# Substitutions in an antibody Fv modelled against KhpA

The target is the RNA-binding protein KhpA from Acidobacteriota.

Target sequence: MNFEAFVTDVLTPVLDHPEALRVEVKGEGRKMDVLIFAEPKDRGRIIGKGGRMISSLRTLAKAAGEKAGLNVSLELYDGDEPRER

Starting Fv, numbered sequentially along each chain: VH: DVQLQESGPSLVKPSQTLSLTCSVTGDSKKVKALSWIRKFPGNRLEYMGYVTKKGSTLYNPSLKSRISITRDTSKNQYYLDLNSVTTEDTATYYCANYNLIYWGQGTLVTVSA VL: DIVLTQSPATLSVTPGNSVSLSCRASQSVDVELHWYQQKSHESPRLLIKFALLLQSGIPSRFSGSGSGTDFTLSINSVETEDFGMYFCQQSDDDLYTFGGGTKLEIK

The predicted pose of the binder on its target:
Amino acid sequence: MNFEAFVTDVLTPVLDHPEALRVEVKGEGRKMDVLIFAEPKDRGRIIGKGGRMISSLRTLAKAAGEKAGLNVSLELYDGDEPRER
Amino acid sequence: DVQLQESGPSLVKPSQTLSLTCSVTGDSKKVKALSWIRKFPGNRLEYMGYVTKKGSTLYNPSLKSRISITRDTSKNQYYLDLNSVTTEDTATYYCANYNLIYWGQGTLVTVSA
Amino acid sequence: DIVLTQSPATLSVTPGNSVSLSCRASQSVDVELHWYQQKSHESPRLLIKFALLLQSGIPSRFSGSGSGTDFTLSINSVETEDFGMYFCQQSDDDLYTFGGGTKLEIK
């Protein structure tokens, strides 16, 4: 599965700023990390009510990864540096 | 895999400058900006500000005339200077990364004559 | 400044029971609300980011909910290691602020 394309296709219709959406996929052995970057004001939409959106994305990614023998994690980028103003 | 540790004096006299160092070891690339936070007696936490590796800062306005946060990128060290302290500056001082995931152990600084 | 008001100030609970801790913001912070635990003589420990995202290594009995101004941290079946202080923190503004804390103590 192309996780970048999958996440992009799911999220683009629901974000206010889909032009800021970036998906990084990084593999190391059996581990694959999918990291979602988005406009901060769109974080709530990616998480979804009760966390249902991000939970569903994680579930689908994990299931697809298991079929390929991969341990997939999917996370929202947590902003580890200040934005330039 | 990243460690932060505060160091400096535990006792400072009123009107002096409180100076602390935060040393970052291990996977230092995980610390792209360094924050200072303090916890007063009574468990109130106050965000003091940050400095980036490029030297950009943000200071809590309540401290702006007294605070300076600097860094030495070659040493992976970050510094807090707080001028003209009073007993109200007695607190446990912590350094942490920007999004407050990695914290130092904290150091108690008492301001007393 | 964005003021975060935590309630109750102290919560006494018998281990095995469940609890909920409240954090209310003076203005909307969207989902930019995070929860920390701090035990005596320790540094704060991040539990939950963005209102409801459980951090790696945190037991699943912890959960978060809310958005905007009203947020809740829930602990299902409190264990003895859970006693201590709990703080909320907002990052909607670059000047982070913290709530006043809730002390979770044994009944």
């Amino acid at each position: 599965m192309n996780f970048e394309a999958f996440v992009t296709d799911v999220l683009t219709p629901v974000l206010d700023h889909p032009e800021a959406l970036r998906v990084e996929v990084k593999g190391e052995g059996r581990k694959m990390d999918v990291l979602i970057f988005a406009e901060p004001k769109d974080r709530g939409r990616i998480i979804g009510k009760g966390g249902r959106m991000i939970s569903s994305l994680r579930t689908l990614a994990k299931a697809a990864g298991e079929k390929a023998g991969l341990n997939v994690s999917l996370e929202l980028y947590d902003g580890d540096e200040p934005r330039e103003r | 895999d990243v460690q932060l540790q505060e160091s400096g004096p535990s006792l400072v006299k009123p009107s002096q400058t409180l100076s602390l160092t935060c040393s970052v070891t291990g996977d230092s690339k995980k610390v792209k900006a360094l924050s200072w936070i303090r916890k007063f007696p009574g468990n109130r936490l106050e965000y003091m500000g940050y400095v980036t590796k490029k030297g950009s800062t943000l200071y809590n306005p309540s401290l702006k005339s007294r605070i300076s946060i600097t860094r030495d990128t070659s040493k992976n060290q970050y510094y807090l200077d707080l001028n003209s302290v009073t007993t109200e500056d007695t607190a446990t001082y912590y350094c942490a990364n920007y999004n407050l995931i990695y914290w130092g152990q904290g150091t108690l600084v008492t301001v007393s004559a | 400044d964005i003021v975060l008001t935590q309630s109750p100030a102290t919560l006494s609970v018998t281990p095995g029971n469940s609890v909920s801790l409240s954090c209310r913001a003076s203005q909307s912070v969207d989902v930019e609300l995070h929860w920390y635990q701090q035990k005596s003589h320790e540094s704060p420990r991040l539990l939950i980011k963005f209102a409801l995202l459980l951090q790696s290594g945190i037991p699943s009995r912890f959960s978060g909910s809310g958005s905007g101004t009203d947020f809740t941290l829930s602990i299902n079946s409190v264990e003895t290691e859970d006693f201590g202080m709990y703080f909320c923190q907002q990052s909607d503004d670059d000047l982070y602020t913290f709530g006043g804390g809730t002390k979770l103590e044994i009944k």

All structures and outcomes described here are computed predictions, and none has been checked by experiment.

## Trial 1

Once VL D30→N, L52→F and L53→F are in the sequence, predicted affinity is far lower than for the starting design, which remains the incumbent. In that design, VL D30 in CDR-L1 forms a salt bridge with target K41. The two CDR-L2 leucines share target I47, with L52 also reaching G50 and L53 reaching I54. Removing a charge while crowding this patch with two rings could be costly, but the variant has no reliable pose in which to check.

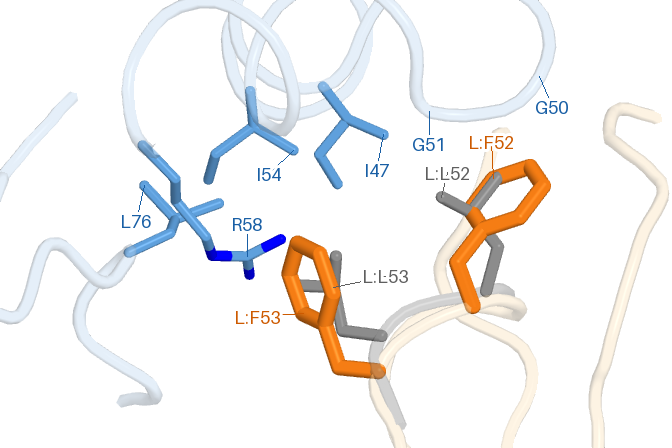
VL L53→F and L52→F near target I47, G50, G51 and I54, with old side chains in gray, new ones in orange and target residues in blue. The close-ups each come from a single predicted structure, whose polar contacts are dashed; the text follows the consensus of the predictions, so the two can differ.

## Trial 2

With VH N99→S and VL L53→Y, modelled binding comes out far weaker than for the incumbent. VH N99, in CDR-H3, hydrogen-bonds to target D78 and lies against G79 and D80, which a shorter serine may struggle to reach. Tyrosine again puts a ring at VL 53, beside target I47 and I54. The Fv cannot be placed confidently, and either substitution could be responsible.

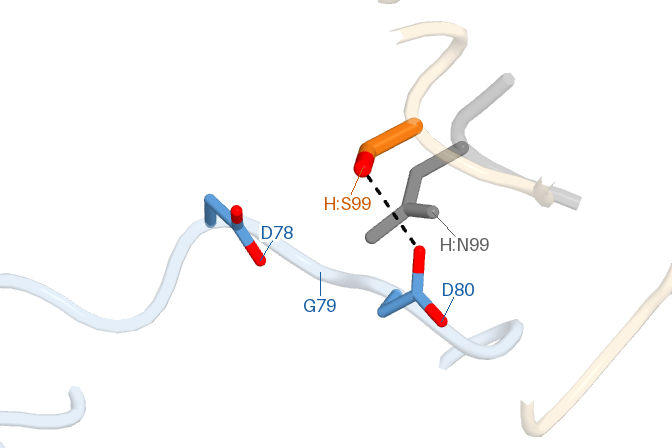
VH N99→S beside target D78, G79 and D80.

## Trial 3

Together, VH K32→N, VL L52→F and VL L53→V are predicted to make the Fv bind worse, so none is kept. In CDR-H1, VH N32 still rests on target D80 and E81, but a hydrogen bond replaces the lysine's salt bridge to D80. VL F52 adds target G51 to its contacts, the shorter VL V53 keeps I47 but loses I54, and VL K49 now meets target D78. Phenylalanine evidently can fit at VL 52, though the new contacts apparently do not repay the losses.

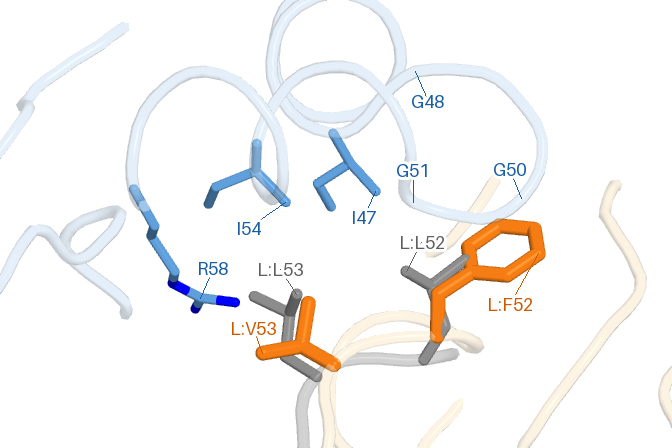
VL L52→F and L53→V near target I47, G50, G51 and I54.

## Trial 4

For VH K32→G with VH N99→T, predicted affinity is essentially unaltered, and the incumbent stays. Glycine gives up the salt bridge and nearly all contact with target D80 and E81, while threonine rests on target D78 without the hydrogen bond. Their neighbours seem to compensate: VH A33 gains a main-chain hydrogen bond with target D80, and both it and VH T52 now touch E81. That salt bridge looks replaceable if the backbone can engage the loop instead.

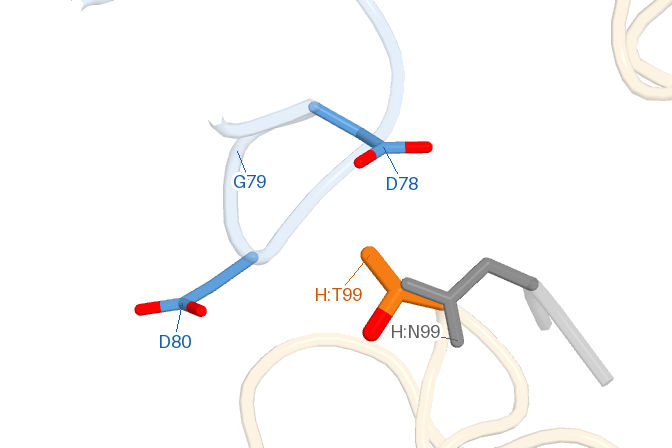
VH N99→T beside target D78, G79 and D80.

## Trial 5

Once VH Y98→T and VL L52→Q are introduced, expected affinity drops sharply and no dependable pose emerges. In the incumbent, VH Y98 of CDR-H3 spans target D80, E81 and P82, a surface threonine is too small to cover. Glutamine, meanwhile, brings a polar amide to the spot where leucine meets target I47. Both plausibly spoil the packing, and both are discarded.

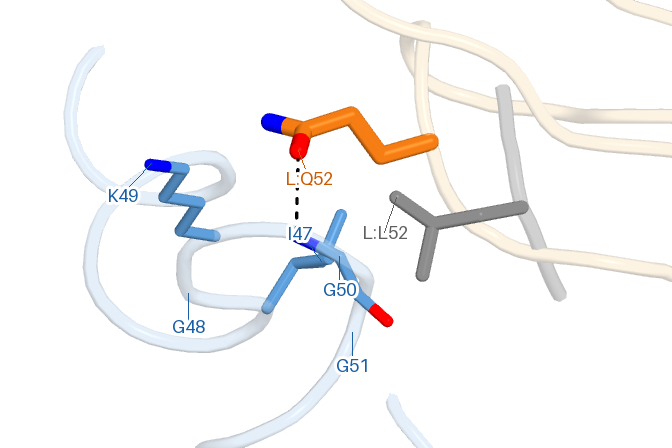
VL L52→Q near target I47, G48, K49 and G50.

## Trial 6

With VH N99→K, VH I101→K and VL F50→G, computed binding is much weaker than the incumbent's. Lysines might seem to suit the acidic target loop, where VH N99 bonds to D78 and VH I101 just grazes it. However, the first removes a polar anchor, and glycine strips CDR-L2 of a ring that contacts target R43, I47, L76 and D78. With the pose unresolved, these costs cannot be separated.

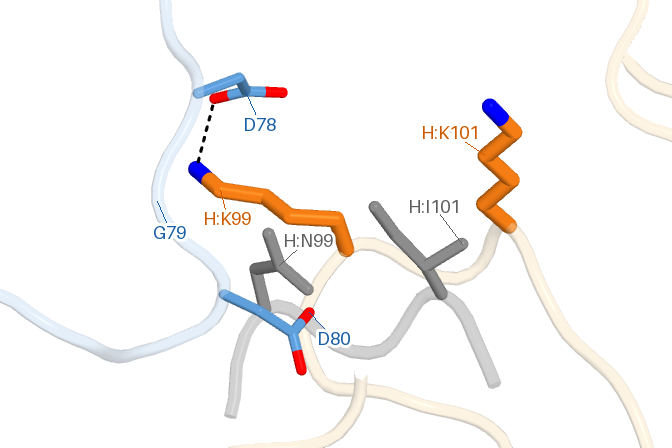
VH N99→K and I101→K near target D78, G79 and D80.

## Trial 7

VH S56→R and L58→F are predicted to make the Fv bind better, and this variant becomes the incumbent. Neither CDR-H2 position had a steady contact before. The long arginine now donates a hydrogen bond to the backbone of target R83, extending the hold along the C-terminal tail, while VH F58 still makes no lasting contact. The new bond is the likelier explanation, although the pair is only tested together.

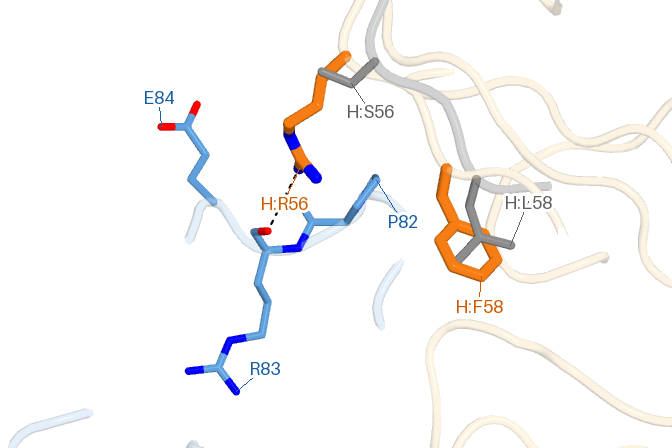
VH S56→R and L58→F with target P82, R83 and E84.

## Trial 8

For VH K32→Y with VH R56→H, predicted affinity is badly compromised, and the incumbent stands. VH Y32 keeps the packing on target D80 and E81 but trades the salt bridge for a backbone hydrogen bond. The shorter histidine loses the bond to target R83, and VH N99 lets go of target G79 and D80. VL L53 picks up target I54 again, which seems small recompense for loosening the tail at several points.

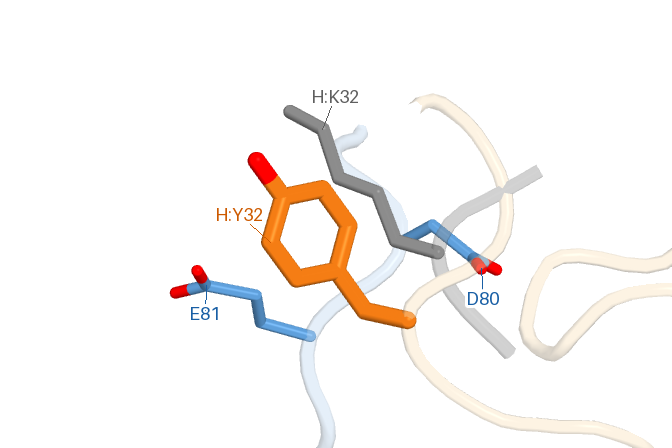
VH K32→Y beside target D80 and E81.

## Trial 9

Once VH Y50→F and VL Q55→E are in place, predicted affinity is higher, and both are carried forward. VH F50, in CDR-H2, sits against target P82 as the tyrosine did, so this nonpolar contact appears not to need the hydroxyl. VL 55 has no steady target contact before or after, and VL F50 actually loses target I47. The contacts do not explain the gain.

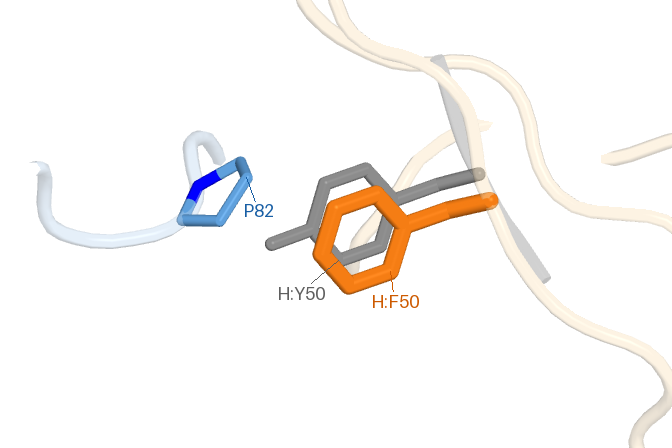
VH Y50→F against target P82.

## Trial 10

With VH S28→T, VH I101→K and VL Y96→W, modelled binding comes out stronger, giving a new incumbent. VH 28 in CDR-H1 and VL 96 in CDR-L3 have no steady target contact in either form, and VH K101 only brushes target D78, as isoleucine did. Attraction to the acidic loop or better support of the CDRs may contribute, but no new contact shows it. Lysine is at least tolerated here, which points toward the other substitutions in trial 6.

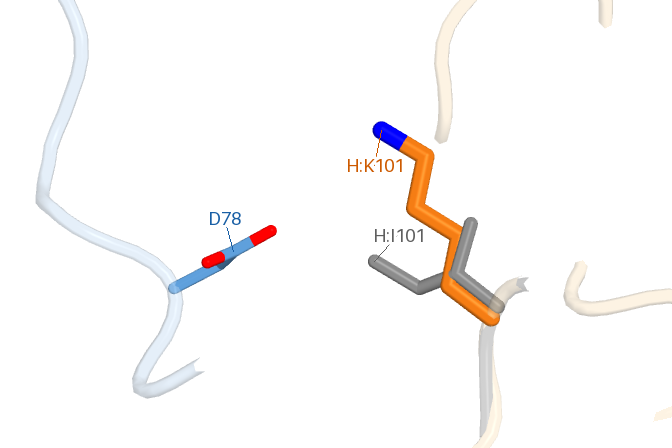
VH I101→K near target D78.

## Trial 11

VH Y98→K, VH N99→T and VL D30→F are expected to make the Fv bind far worse, and they leave it without a credible pose. The incumbent's ring on target D80 to P82 is gone, as is the hydrogen bond from VH N99 to the D78 backbone. VL D30 by now only skims target K41, though phenylalanine would remove any remaining attraction. Since VH T99 was accommodated in trial 4, albeit alongside G32, suspicion falls more on the other two.

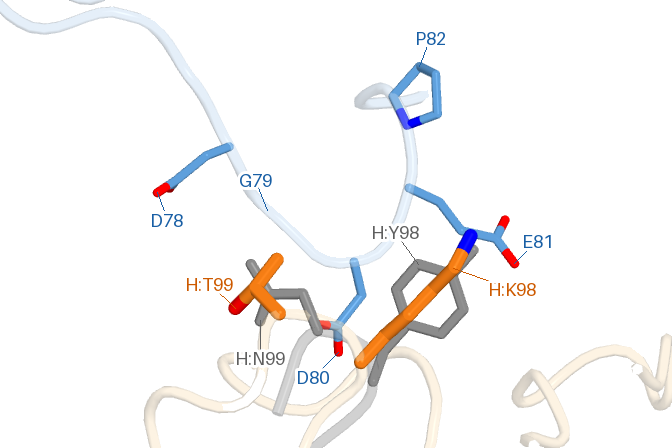
VH N99→T and Y98→K along target D78 to P82.

## Trial 12

For VH Y98→F with VL D30→F and V31→G, predicted affinity is severely reduced, and the docking is again uncertain. Phenylalanine preserves the ring that lies on target D80 to P82, dropping only its hydroxyl. CDR-L1 changes more drastically, losing both the charge near target K41 and the valine that rests on R43 and G44. The set is rejected, but it does not establish that the hydroxyl matters.

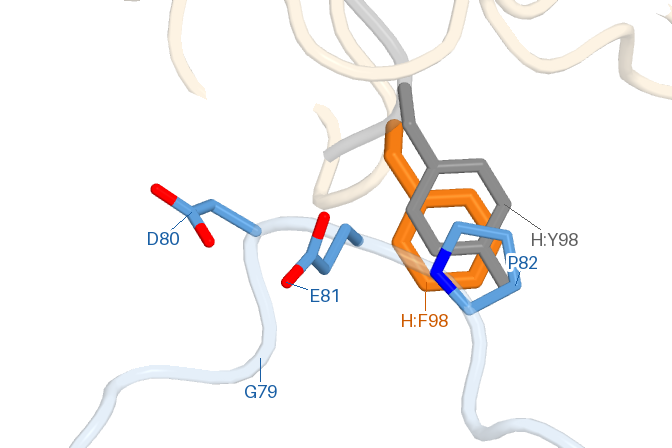
VH Y98→F beside target G79, D80, E81 and P82.

## Trial 13

Once VH K54→F and VL D30→W are introduced, computed affinity falls far below the incumbent's, with no trustworthy pose. Both original residues are marginal contacts, VH K54 in CDR-H2 with target E84 and VL D30 with target K41. Each faces an opposite charge, however, and each gives way to a bulky neutral ring. Lost electrostatic attraction or crowding could make these edge positions matter more than their contacts suggest.

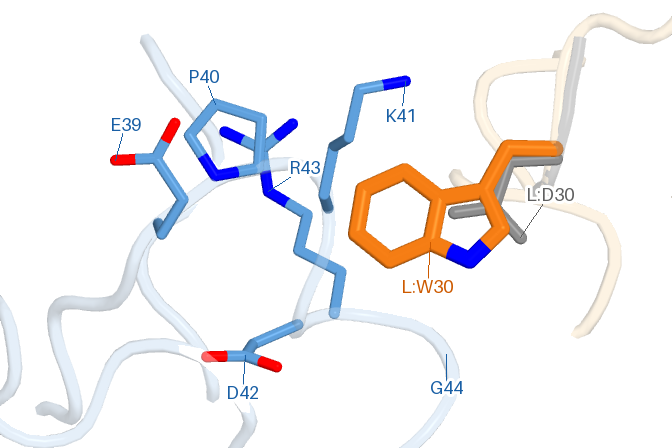
VL D30→W near target P40, K41 and D42, with the variant laid onto the earlier design's pose.

## Trial 14

With VH Y98→R and VL E32→R, predicted binding is much weaker than for the incumbent. VL E32, in CDR-L1, lies against target R43 and forms a salt bridge with it, so arginine would turn attraction into repulsion. At VH 98, a flexible cation replaces the ring over target D80 to P82. Either could be damaging, and the complex is too uncertain to say which.

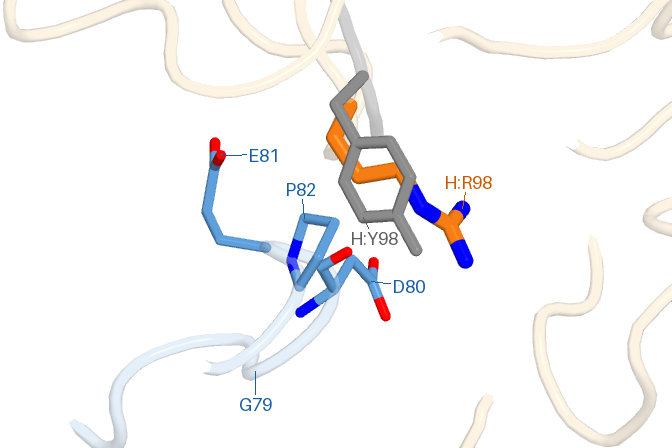
VH Y98→R beside target G79, D80, E81 and P82.

## Trial 15

VH K32→Y, T52→W and Y98→V are predicted to make the Fv bind far worse, and no convincing pose is found. All three positions hold the same stretch of target: VH K32 pairs with D80, VH T52 touches P82 and VH Y98 spans D80 to P82. Adding two large rings while removing a third probably reshapes the surface that cradles this loop. The incumbent is retained.

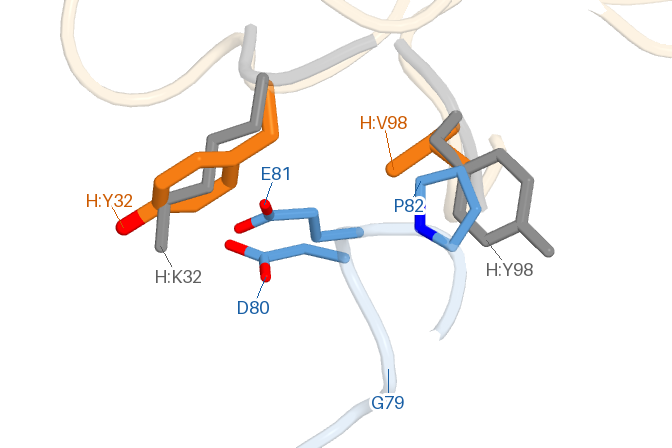
VH K32→Y and Y98→V near target G79 to P82, with the variant laid onto the earlier design's pose.

## The resulting design

The best design is the incumbent from trial 10, carrying VH S28→T, Y50→F, S56→R, L58→F and I101→K, plus VL Q55→E and Y96→W. Its interface is modelled with confidence, and it is predicted to bind far better than the starting Fv.

Final Fv: VH: DVQLQESGPSLVKPSQTLSLTCSVTGDTKKVKALSWIRKFPGNRLEYMGFVTKKGRTFYNPSLKSRISITRDTSKNQYYLDLNSVTTEDTATYYCANYNLKYWGQGTLVTVSA VL: DIVLTQSPATLSVTPGNSVSLSCRASQSVDVELHWYQQKSHESPRLLIKFALLLESGIPSRFSGSGSGTDFTLSINSVETEDFGMYFCQQSDDDLWTFGGGTKLEIK

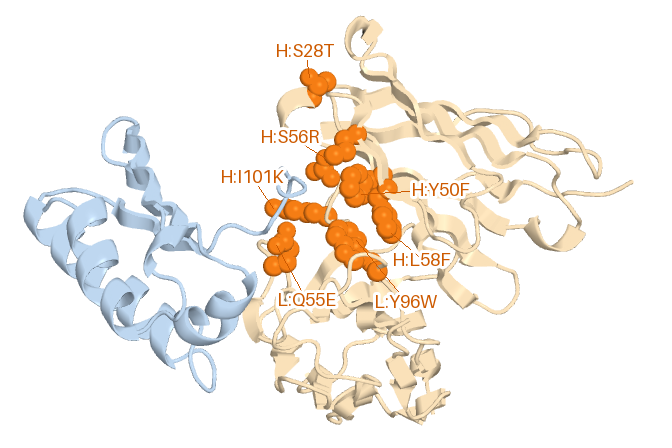
The whole final complex, with the target in pale blue, the binder in pale orange and side chains that differ from the start as orange spheres.

## What KhpA wants from a binder

Along the target's tail, the predictions favor tyrosine at VH 98 over D80 to P82, with VH A33, F50 and T52 around the proline. They also favor polar anchors: VH N99 to the D78 backbone, VH K32 to D80, and VH R56 to the R83 backbone, despite the like charge of target R85 nearby. VH K32 and N99 have some latitude, since glycine and threonine together break even.

On the helical side, the predictions favor an acid at VL 32 for target R43, valine at VL 31 against R43 and G44, and a ring at VL 50 between R43 and D78. Leucines at VL 52 and 53 suit target I47.

The substitutions to avoid are those that replace VH Y98, enlarge VL L53 to an aromatic, remove the side chains of VL V31 or F50, reverse the charge of VL E32, or neutralize VL D30. Each appears only in combinations, so the individual penalties remain inferences. All the predicted gains come from sets that leave the central anchors intact and adjust their surroundings.